The target is large ribosomal subunit protein bL9 from Actinomycetota.

Target sequence: MQVILKQDVEKIGSRGEIVDVSRGYVRNFLVPRGLAEVATAAKMEEARREIQEAEERDRRMAERAGEVAATLNKSVITIEARTGEDERIFGSITPANIAQAIERARGIRLDRRRVKLDEPIRTLGTHQVPVQVHGEIEASVKVIVVPKL

Starting nanobody, numbered sequentially along the chain: QVQLQESGGGLVQAGGSLRLSCAASERARSYKVMGWFRQGPGKEREFAAAIWWRVPFTYYADSVKGRFTISRDNDKNTVYLQMNSLKPDDTAVYYCAAFNLGDGTDWDGPDLDGYWGQGTQVTVSS

Predicted complex (target, then binder):
């Protein structure tokens, strides 16, 4: 009998896994304790489709990652900031700001977590910003922070 | 009406210097930034240097940083490019430009909104 685990069950499987176990074990132990539910054909098809869709999205991103990295490596992206004294800016430039500027400049959508700043940018001028595009594929985008009038 | 007139181009030996000038009409002051771009033989136009009218800020392409100096004379509405230590690779038509920029502007992108001069030829011989 196939069931979907609702939580980790020792020696059986992990939460969300489809496992084949004896009908008695399902009836007398797993279902009464809320540890599993019977896997209907509809639920198994839905789960399989979700896995396939996730795998397809990841494959498409990997295929495009080289082109994205090449574009980012040659880009010089402008961000305006209000300035104080000594080339310091008011506030800071965050990974989210950089991701938004990249999208505006090149139409490339990146999760802010892919923009790898150790610390927010607090000064005018040129900054080389590492970007993890997908998997092991990385890029470095040049960001120039300029005065906002 | 924006008018930009470049001058100061010419032929110079490698290692030499030239000073370019860009006389701008008063209307050019409505733009935030003045800059120099260049287009070498068989190459695409590329950014060289920029200066802001209202703040003491300049920006240089890596290929010219340390050799070129952009400056301005606000009373004359004129922008200058002092080019030192010239190399044959600096041979190009140099264009003065007046433009604005904002978040996400790509300096080498085709969408840089602005006005351009007619250009002045700089030729650097070996």
């Amino acid at each position: 009998m196939q069931v979907i685990l609702k939580q980790d069950v020792e020696k059986i499987g992990s939460r969300g896994e489809i496992v084949d176990v004896s009908r008695g074990y399902v009836r007398n132990f797993l279902v009464p304790r809320g540890l599993a539910e019977v896997a209907t054909a509809a639920k198994m098809e839905e789960a399989r489709r979700e896995i396939q869709e996730a795998e397809e999205r990841d494959r498409r991103m990997a295929e495009r990652a080289g082109e994205v990295a090449a574009t980012l490596n040659k880009s010089v992206i402008t961000i305006e900031a209000r300035t104080g004294e000594d080339e310091r800016i008011f506030g800071s430039i965050t990974p989210a700001n950089i991701a938004q500027a990249i999208e505006r400049a090149r139409g490339i959508r990146l999760d802010r977590r892919r923009v790898k700043l150790d610390e927010p940018i607090r000064t005018l001028g040129t900054h080389q910003v590492p970007v993890q595009v997908h998997g092991e594929i990385e890029a470095s985008v040049k960001v120039i922070v300029v005065p906002k009038l | 009406q924006v008018q930009l007139q470049e001058s100061g181009g010419g032929l110079v030996q490698a290692g030499g210097s030239l000073r370019l000038s860009c006389a701008a009409s008063e209307r050019a002051r409505s733009y935030k930034v003045m800059g120099w771009f260049r287009q070498g033989p068989g190459k695409e136009r590329e950014f060289a240097a920029a200066i802001w009218w209202r703040v003491p800020f300049t920006y240089y392409a890596d290929s010219v940083k340390g050799r070129f100096t952009i400056s301005r004379d606000n009373d004359k509405n004129t922008v200058y490019l002092q080019m030192n230590s010239l190399k044959p690779d600096d041979t190009a038509v140099y264009y003065c430009a007046a433009f604005n920029l904002g978040d996400g502007t790509d300096w080498d992108g085709p969408d840089l909104d602005g006005y351009w001069g007619q250009g002045t030829q700089v030729t650097v011989s070996s």

Every structure and outcome here is a computed prediction, with no laboratory measurement behind it.

## Design 1: positions 104 and 105

The binder's CDR3 loop takes two replacements, glycine 104 to phenylalanine and threonine 105 to leucine. Both original residues hydrogen-bond through their backbones to the target's strand residue Thr78. Compared with the starting nanobody, our first reference, predicted contact with the target weakens sharply.

The new residues only graze the target and lose those bonds, while the binder's Asp103 lets go of the target's Glu80. The added bulk probably keeps the loop from lying against the strand.

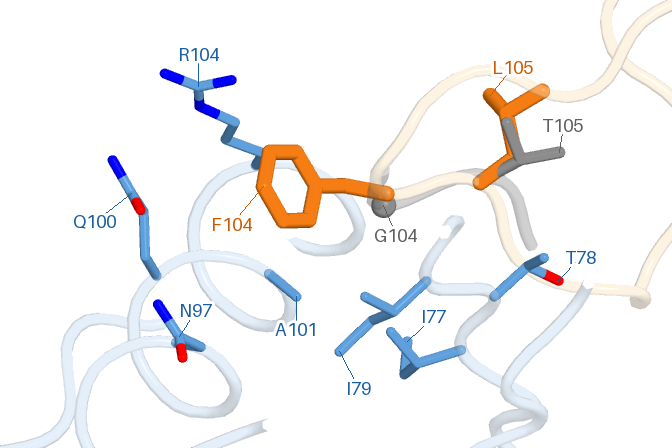
Phe104 and Leu105 near the target's Thr78, Ala101 and Arg104, with old side chains gray, new ones orange and target residues blue. Throughout, dashed lines are the polar contacts of just the one model drawn; a bond that most other predictions lack is treated as absent in the text.

## Design 2: positions 59 and 105

Tyrosine 59 to aspartate, in CDR2, accompanies threonine 105 to leucine. Tyr59 rests against the target's Ile144, and Thr105 bonds to its Thr78. The pair makes predicted binding much weaker.

The binder cannot be placed reliably, so there are no new contacts to interpret. A charge beside isoleucine is plausibly unfavorable, but either replacement could be responsible.

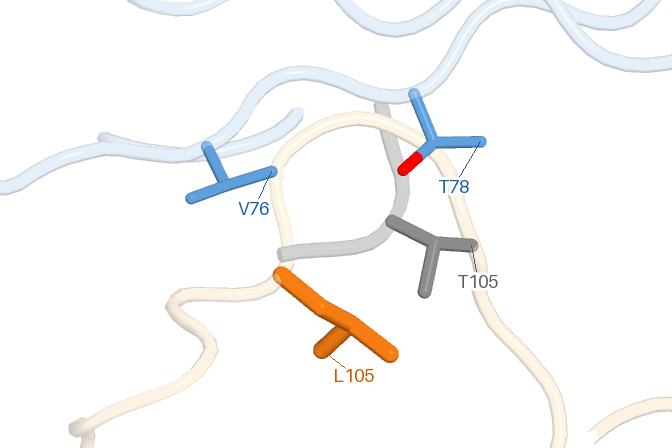
Threonine 105 to leucine, with the target's Val76 and Thr78.

## Design 3: position 104

Glycine 104 to alanine adds a methyl group where the binder's backbone pairs with the target's Thr78. My read is a probable loss in predicted affinity.

Ala104 keeps the pairing and touches the target's helix at Ala101 and Arg104, but the binder's Trp107 loses its hydrogen bond to Thr78. Since the phenylalanine design also suffers, this spot may need glycine's small size or backbone freedom.

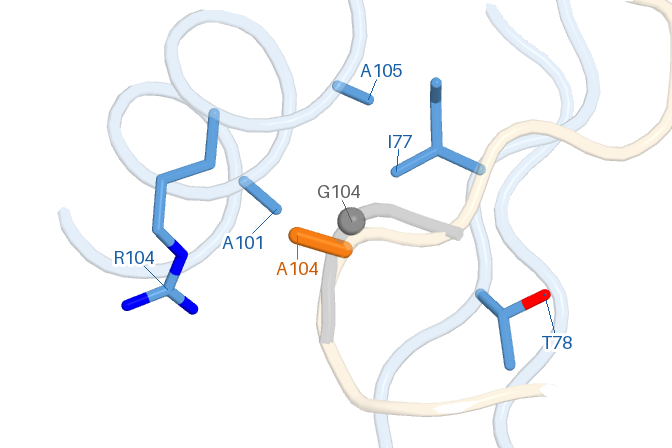
Glycine 104 to alanine, with the target's Thr78, Ala101 and Arg104.

## Design 4: position 105

Threonine 105 to alanine trims a residue whose backbone bonds to the target's Thr78. With this replacement, modelled contact should weaken.

Those bonds survive, and the binder's Asp108 even gains a salt bridge to the target's Arg106, so the contacts do not explain the loss. Threonine branches close to the backbone and favors extended conformations, which may help shape the loop.

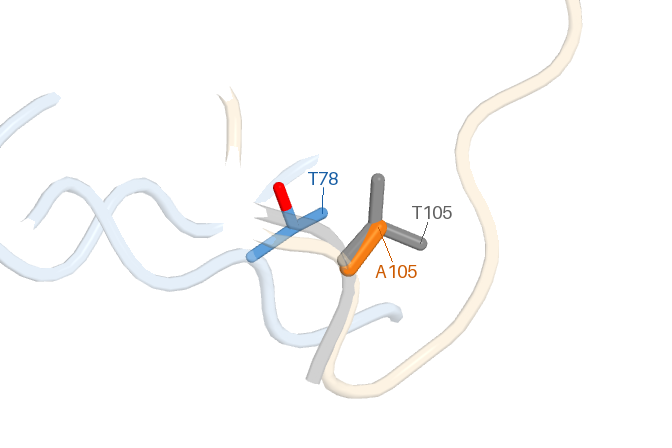
Threonine 105 to alanine, with the target's Thr78.

## Design 5: position 103

Aspartate 103 to glutamate lengthens a side chain that hydrogen-bonds to the backbone of the target's Glu80, close to that residue's negative charge. This makes predicted binding weaker.

Glu103 keeps the bond and the like-charge encounter, and adds contact with the target's Ile79, while the binder's Val55 leaves the target's Leu149. The longer reach may nudge the binder out of position.

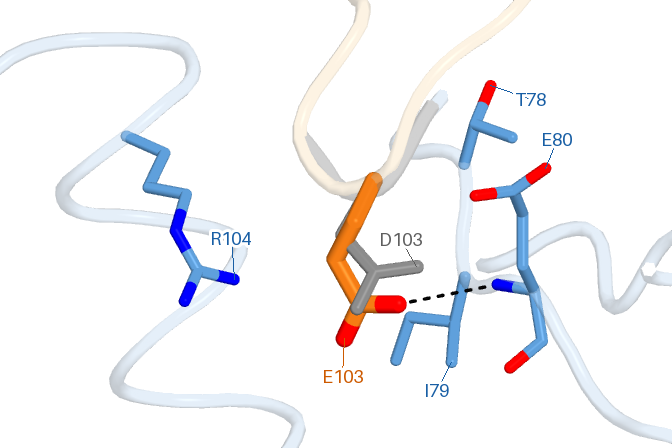
Aspartate 103 to glutamate, with the target's Ile79 and Glu80.

## Design 6: positions 102 and 107

Glycine 102 to serine comes with tryptophan 107 to leucine. Gly102 only brushes the target's Thr78 and Glu80; Trp107 lies against its Val76 and Ile144 and hydrogen-bonds to Thr78. The likely result is a gain in predicted affinity, and this becomes the reference.

Ser102 bonds through its backbone to Thr78. Leu107 nestles against Val76 and Thr78 and pairs backbones with Val76. A smaller hydrophobic side chain may let the loop settle along more of the strand, though this design alone cannot divide the credit.

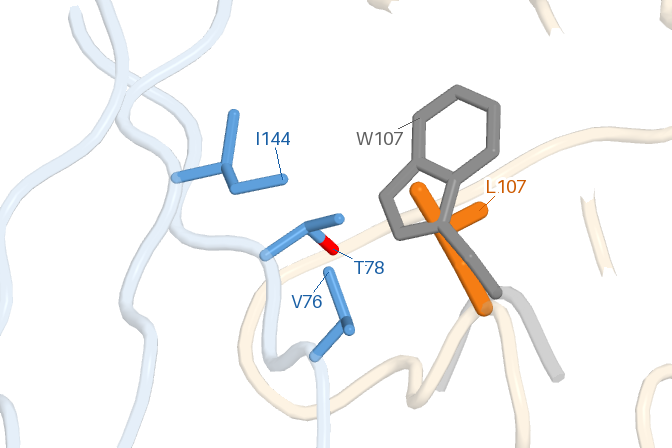
Tryptophan 107 to leucine, with the target's Val76, Thr78 and Ile144.

## Design 7: position 108

Aspartate 108 to asparagine neutralizes a residue at the fringe of the target's Lys74 and Val76. Predicted contact strengthens, so Asn108 joins the reference.

Asn108 hydrogen-bonds to the backbone of Lys74, which also gains a salt bridge with the binder's framework residue Glu44. An amide can donate a hydrogen bond to a backbone carbonyl, as a carboxylate cannot, and that may secure this end of the loop.

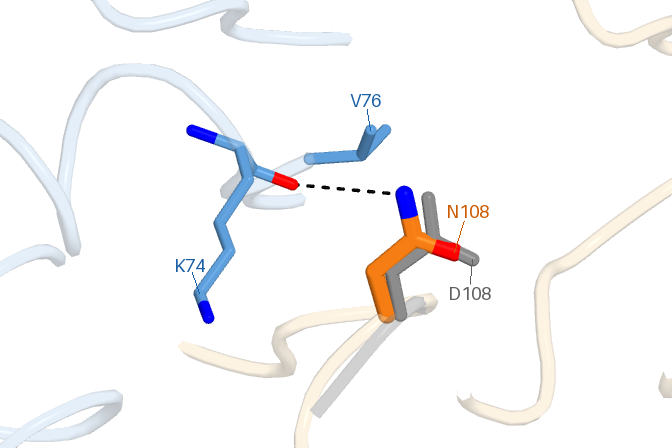
Aspartate 108 to asparagine, with the target's Lys74 and Val76.

## Design 8: positions 103 and 105

Aspartate 103 to proline is paired with threonine 105 to phenylalanine. Asp103 touches the target's Ile79 and bonds to its Glu80 backbone, while Thr105 bonds to its Thr78. Together they make computed binding weaker.

Phe105 preserves the backbone bonds. Pro103 leans on the target's Arg104 and gives up the Glu80 bond, and the binder's Ser102 loses its bond to Thr78. Proline's rigidity could be responsible, but so could the loss of threonine.

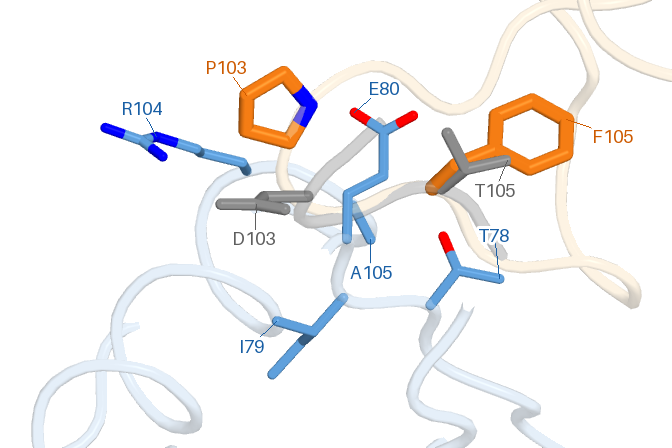
Pro103 and Phe105, with the target's Thr78, Glu80 and Arg104.

## Design 9: positions 102 and 110

The replacements are serine 102 to threonine and proline 110 to glutamate. Ser102 bonds through its backbone to the target's Thr78, and Pro110 skims the target's Arg106. I read this as no real difference in predicted affinity, and the reference stays.

Thr102 keeps the backbone bond. Glu110 finds no lasting partner, so a charge placed loosely near arginine seems to earn nothing.

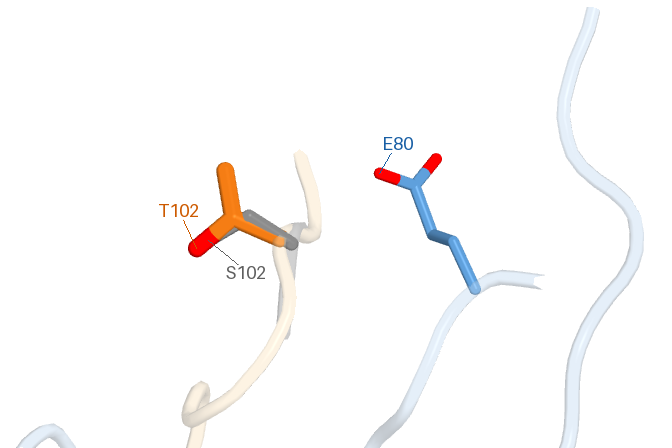
Serine 102 to threonine, with the target's Glu80.

## Design 10: positions 105 and 106

Threonine 105 to leucine is combined with aspartate 106 to asparagine. Thr105 bonds to the target's Thr78. Asp106 hydrogen-bonds to the target's Ser75 and Val76 backbone, touches Ile77 and forms a salt bridge with Arg106. With both applied, modelled contact should weaken greatly.

Leu105 keeps its backbone bonds. Asn106 still bonds to Val76 and touches Arg106, but loses the salt bridge and its hold on Ser75 and Ile77. The missing charge probably matters, although every design with Leu105 has fared badly.

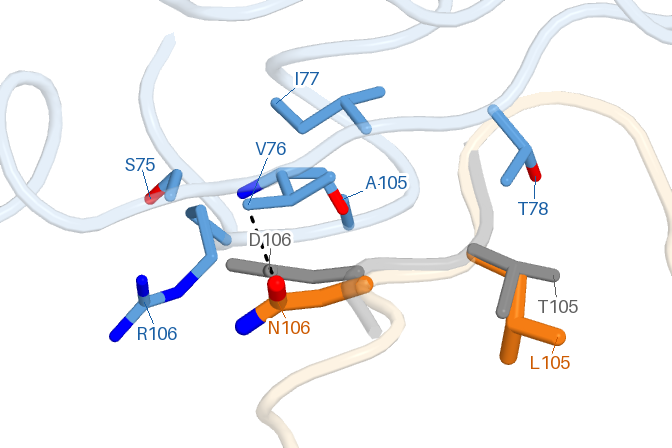
Leu105 and Asn106, with the target's Ser75, Val76, Thr78 and Arg106.

## Design 11: position 103

Aspartate 103 to serine changes the residue touching the target's Ile79 and bonding to its Glu80 backbone. This makes predicted binding no different, and it is not kept.

Ser103 retains the bond while shedding both the like-charge encounter and the Ile79 contact. A short hydrogen-bonding side chain appears sufficient, charged or not.

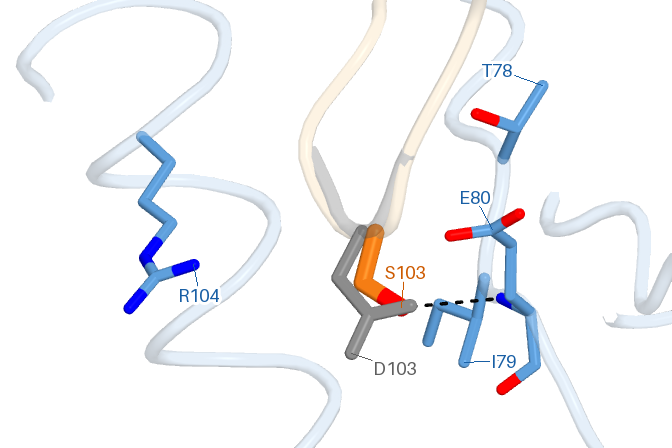
Aspartate 103 to serine, with the target's Ile79 and Glu80.

## Design 12: position 102

Serine 102 to tyrosine puts a large ring where the binder's backbone bonds to the target's Thr78. Predicted affinity probably shows no real change, leaving the reference in place.

Tyr102 makes the same bond and adds no packing, suggesting that its ring has room but nothing to grip.

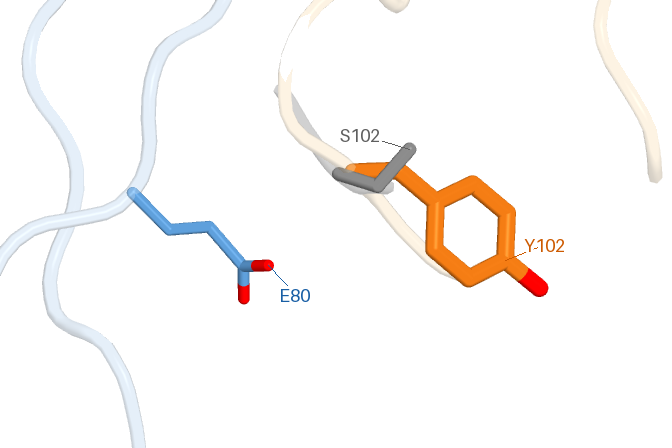
Serine 102 to tyrosine, with the target's Glu80.

## Design 13: position 102

Serine 102 to glycine restores the starting residue at this backbone link to the target's Thr78. Modelled contact should persist essentially unchanged, and Ser102 stays in the reference.

Glycine makes the bond too, so the serine side chain looks dispensable. That points to Leu107 as the likelier source of the gain in design 6.

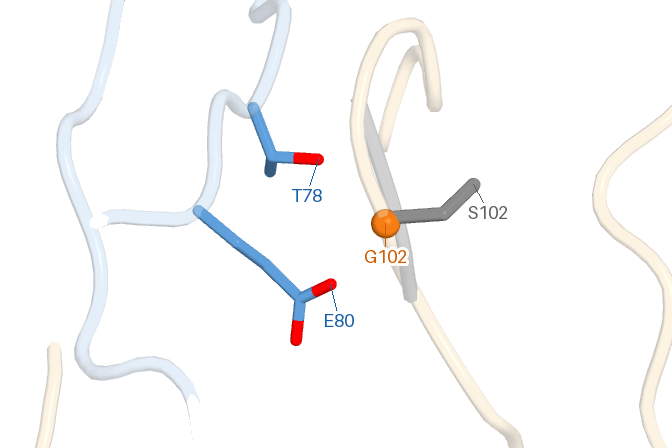
Serine 102 to glycine, with the target's Thr78 and Glu80.

## Design 14: position 59

Tyrosine 59 to histidine alters a residue that, in the reference, lies against the target's Ile144 and hydrogen-bonds to its Thr126. Predicted binding is no different, so tyrosine remains.

His59 preserves these contacts and also packs against the target's Gly125 and Thr126. Either polar aromatic ring seems able to do the job.

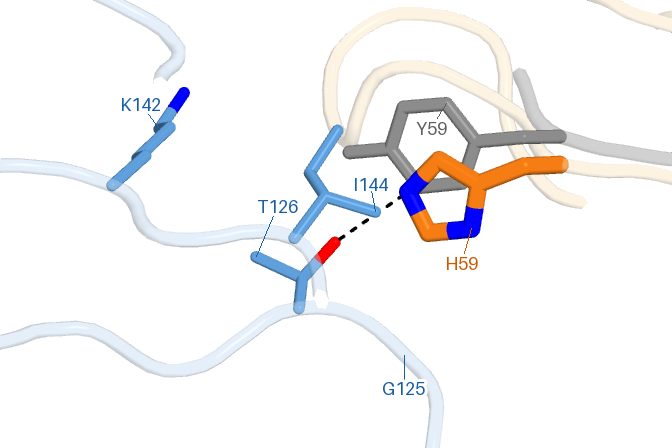
Tyrosine 59 to histidine, with the target's Gly125, Thr126 and Ile144.

## Design 15: positions 52 and 101

Tryptophan 52 to histidine, in CDR2, joins leucine 101 to valine, in CDR3. Trp52 rests on the target's Val146, and Leu101 on its Glu80. My read is a probable gain in predicted affinity, and both enter the reference.

His52 sits at the edge of Val146 and Pro147, while Val101 packs against the target's Thr78. The binder's Tyr59 now reaches Val146, and its Phe57 regains the target's Leu124. Smaller side chains may let these neighbors settle closer, but neither replacement is tested alone.

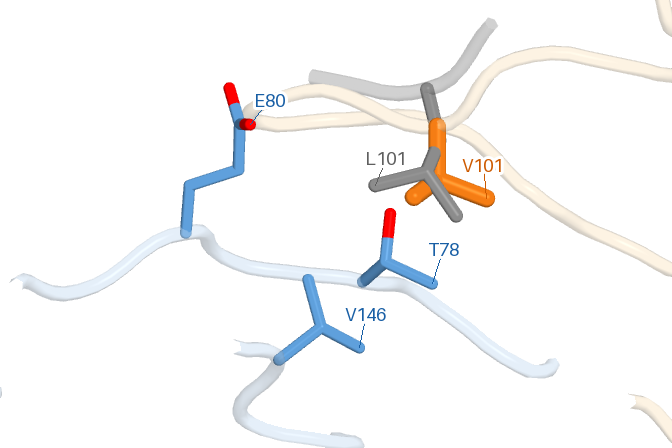
Leucine 101 to valine, with the target's Thr78, Glu80 and Val146.

## Design 16: positions 101 and 110

Valine 101 to leucine comes with proline 110 to leucine. Val101 sits against the target's Thr78, and Pro110 just brushes its Arg106. With these applied, predicted contact should weaken.

Leu101 moves to the target's Val146, and Leu110 makes no stable contact. The binder's Phe57 loses Val146, its Arg54 leaves the target's Leu149, and its Lys32 loses a salt bridge with the target's Glu80. Leucine at 101 may crowd its neighbors, though removing proline could also loosen the loop.

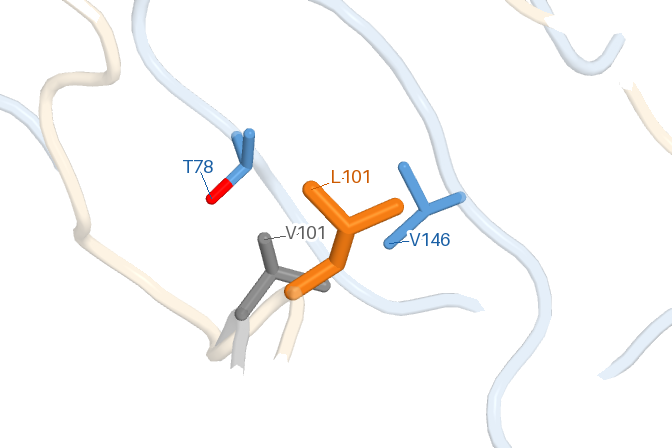
Valine 101 to leucine, with the target's Thr78 and Val146.

## Design 17: positions 102 and 103

Serine 102 to glycine accompanies aspartate 103 to threonine. Ser102 bonds to the target's Thr78; Asp103 bonds to the target's Glu80 backbone and, in this reference, forms a salt bridge with its Arg104. The pair leaves computed binding about the same and is not kept.

The hydrogen bonds survive, and Thr103 touches the target's Ile79. Losing the salt bridge may be offset by this packing and by relief of the repulsion from Glu80.

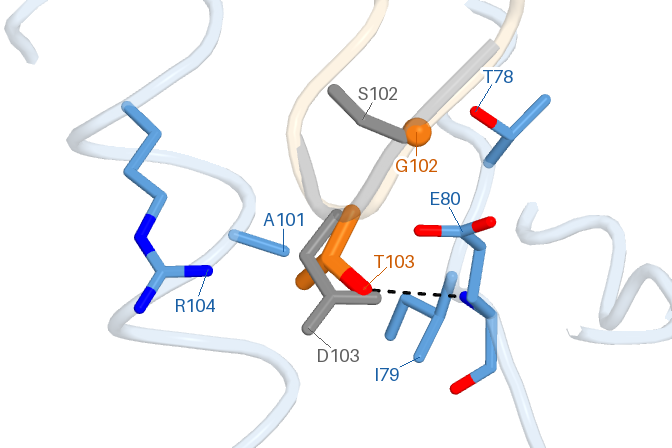
Gly102 and Thr103, with the target's Thr78, Ile79, Glu80 and Arg104.

## Design 18: positions 101 and 106

Valine 101 to methionine is paired with aspartate 106 to glutamate. Val101 touches the target's Thr78, while Asp106 engages its Ser75, Val76, Ile77 and Arg106. The likely result is a large loss in predicted affinity.

The binder shifts on the target, and Met101 lands on the target's Val146. Glu106 keeps the salt bridge but loses the Val76 backbone bond, and the binder's Glu44 parts from the target's Lys74. Either longer side chain could be forcing the move.

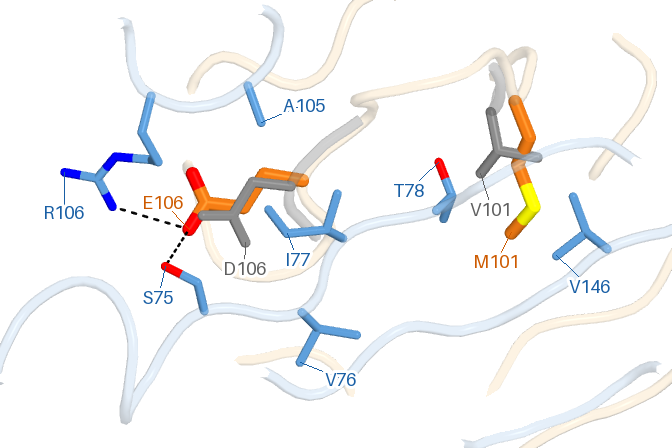
Met101 and Glu106, with the target's Val76, Thr78, Arg106 and Val146.

## What the target wants

The best is design 15, which carries His52, Val101, Ser102, Leu107 and Asn108. It has a confidently modelled interface and is predicted to bind far better than the starting nanobody.

Final sequence: QVQLQESGGGLVQAGGSLRLSCAASERARSYKVMGWFRQGPGKEREFAAAIHWRVPFTYYADSVKGRFTISRDNDKNTVYLQMNSLKPDDTAVYYCAAFNVSDGTDLNGPDLDGYWGQGTQVTVSS

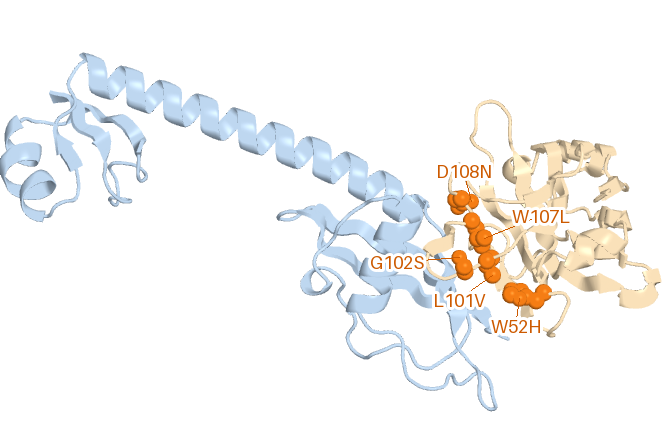
The final complex, with the target pale blue, the binder pale orange and side chains that differ from the start as orange spheres.

The predictions favor a CDR3 that lies along the target from Lys74 to Glu80, pairing backbones with Val76 and Thr78. In the binder, they favor glycine at 104, threonine at 105, aspartate at 106 facing the target's Arg106, leucine at 107 and asparagine at 108. Position 103 suits a short hydrogen-bonding side chain, and 102 tolerates every size tried. Valine at 101 and histidine at 52 are favored as a pair.

In CDR2, the best model uses Phe57 and a polar aromatic ring at 59 to cover the target's Leu124, Ile144, Val146 and Pro147. Salt bridges join the binder's Lys32, Glu44 and Asp62 to the target's Glu80, Lys74 and Lys142, respectively, though these binder positions are untested.

The predictions argue against adding a side chain at 104, replacing Thr105 or lengthening 103 to glutamate. On evidence from paired replacements only, they also discourage aspartate at 59, longer residues at 101, proline at 103, and changing the charge or length of Asp106.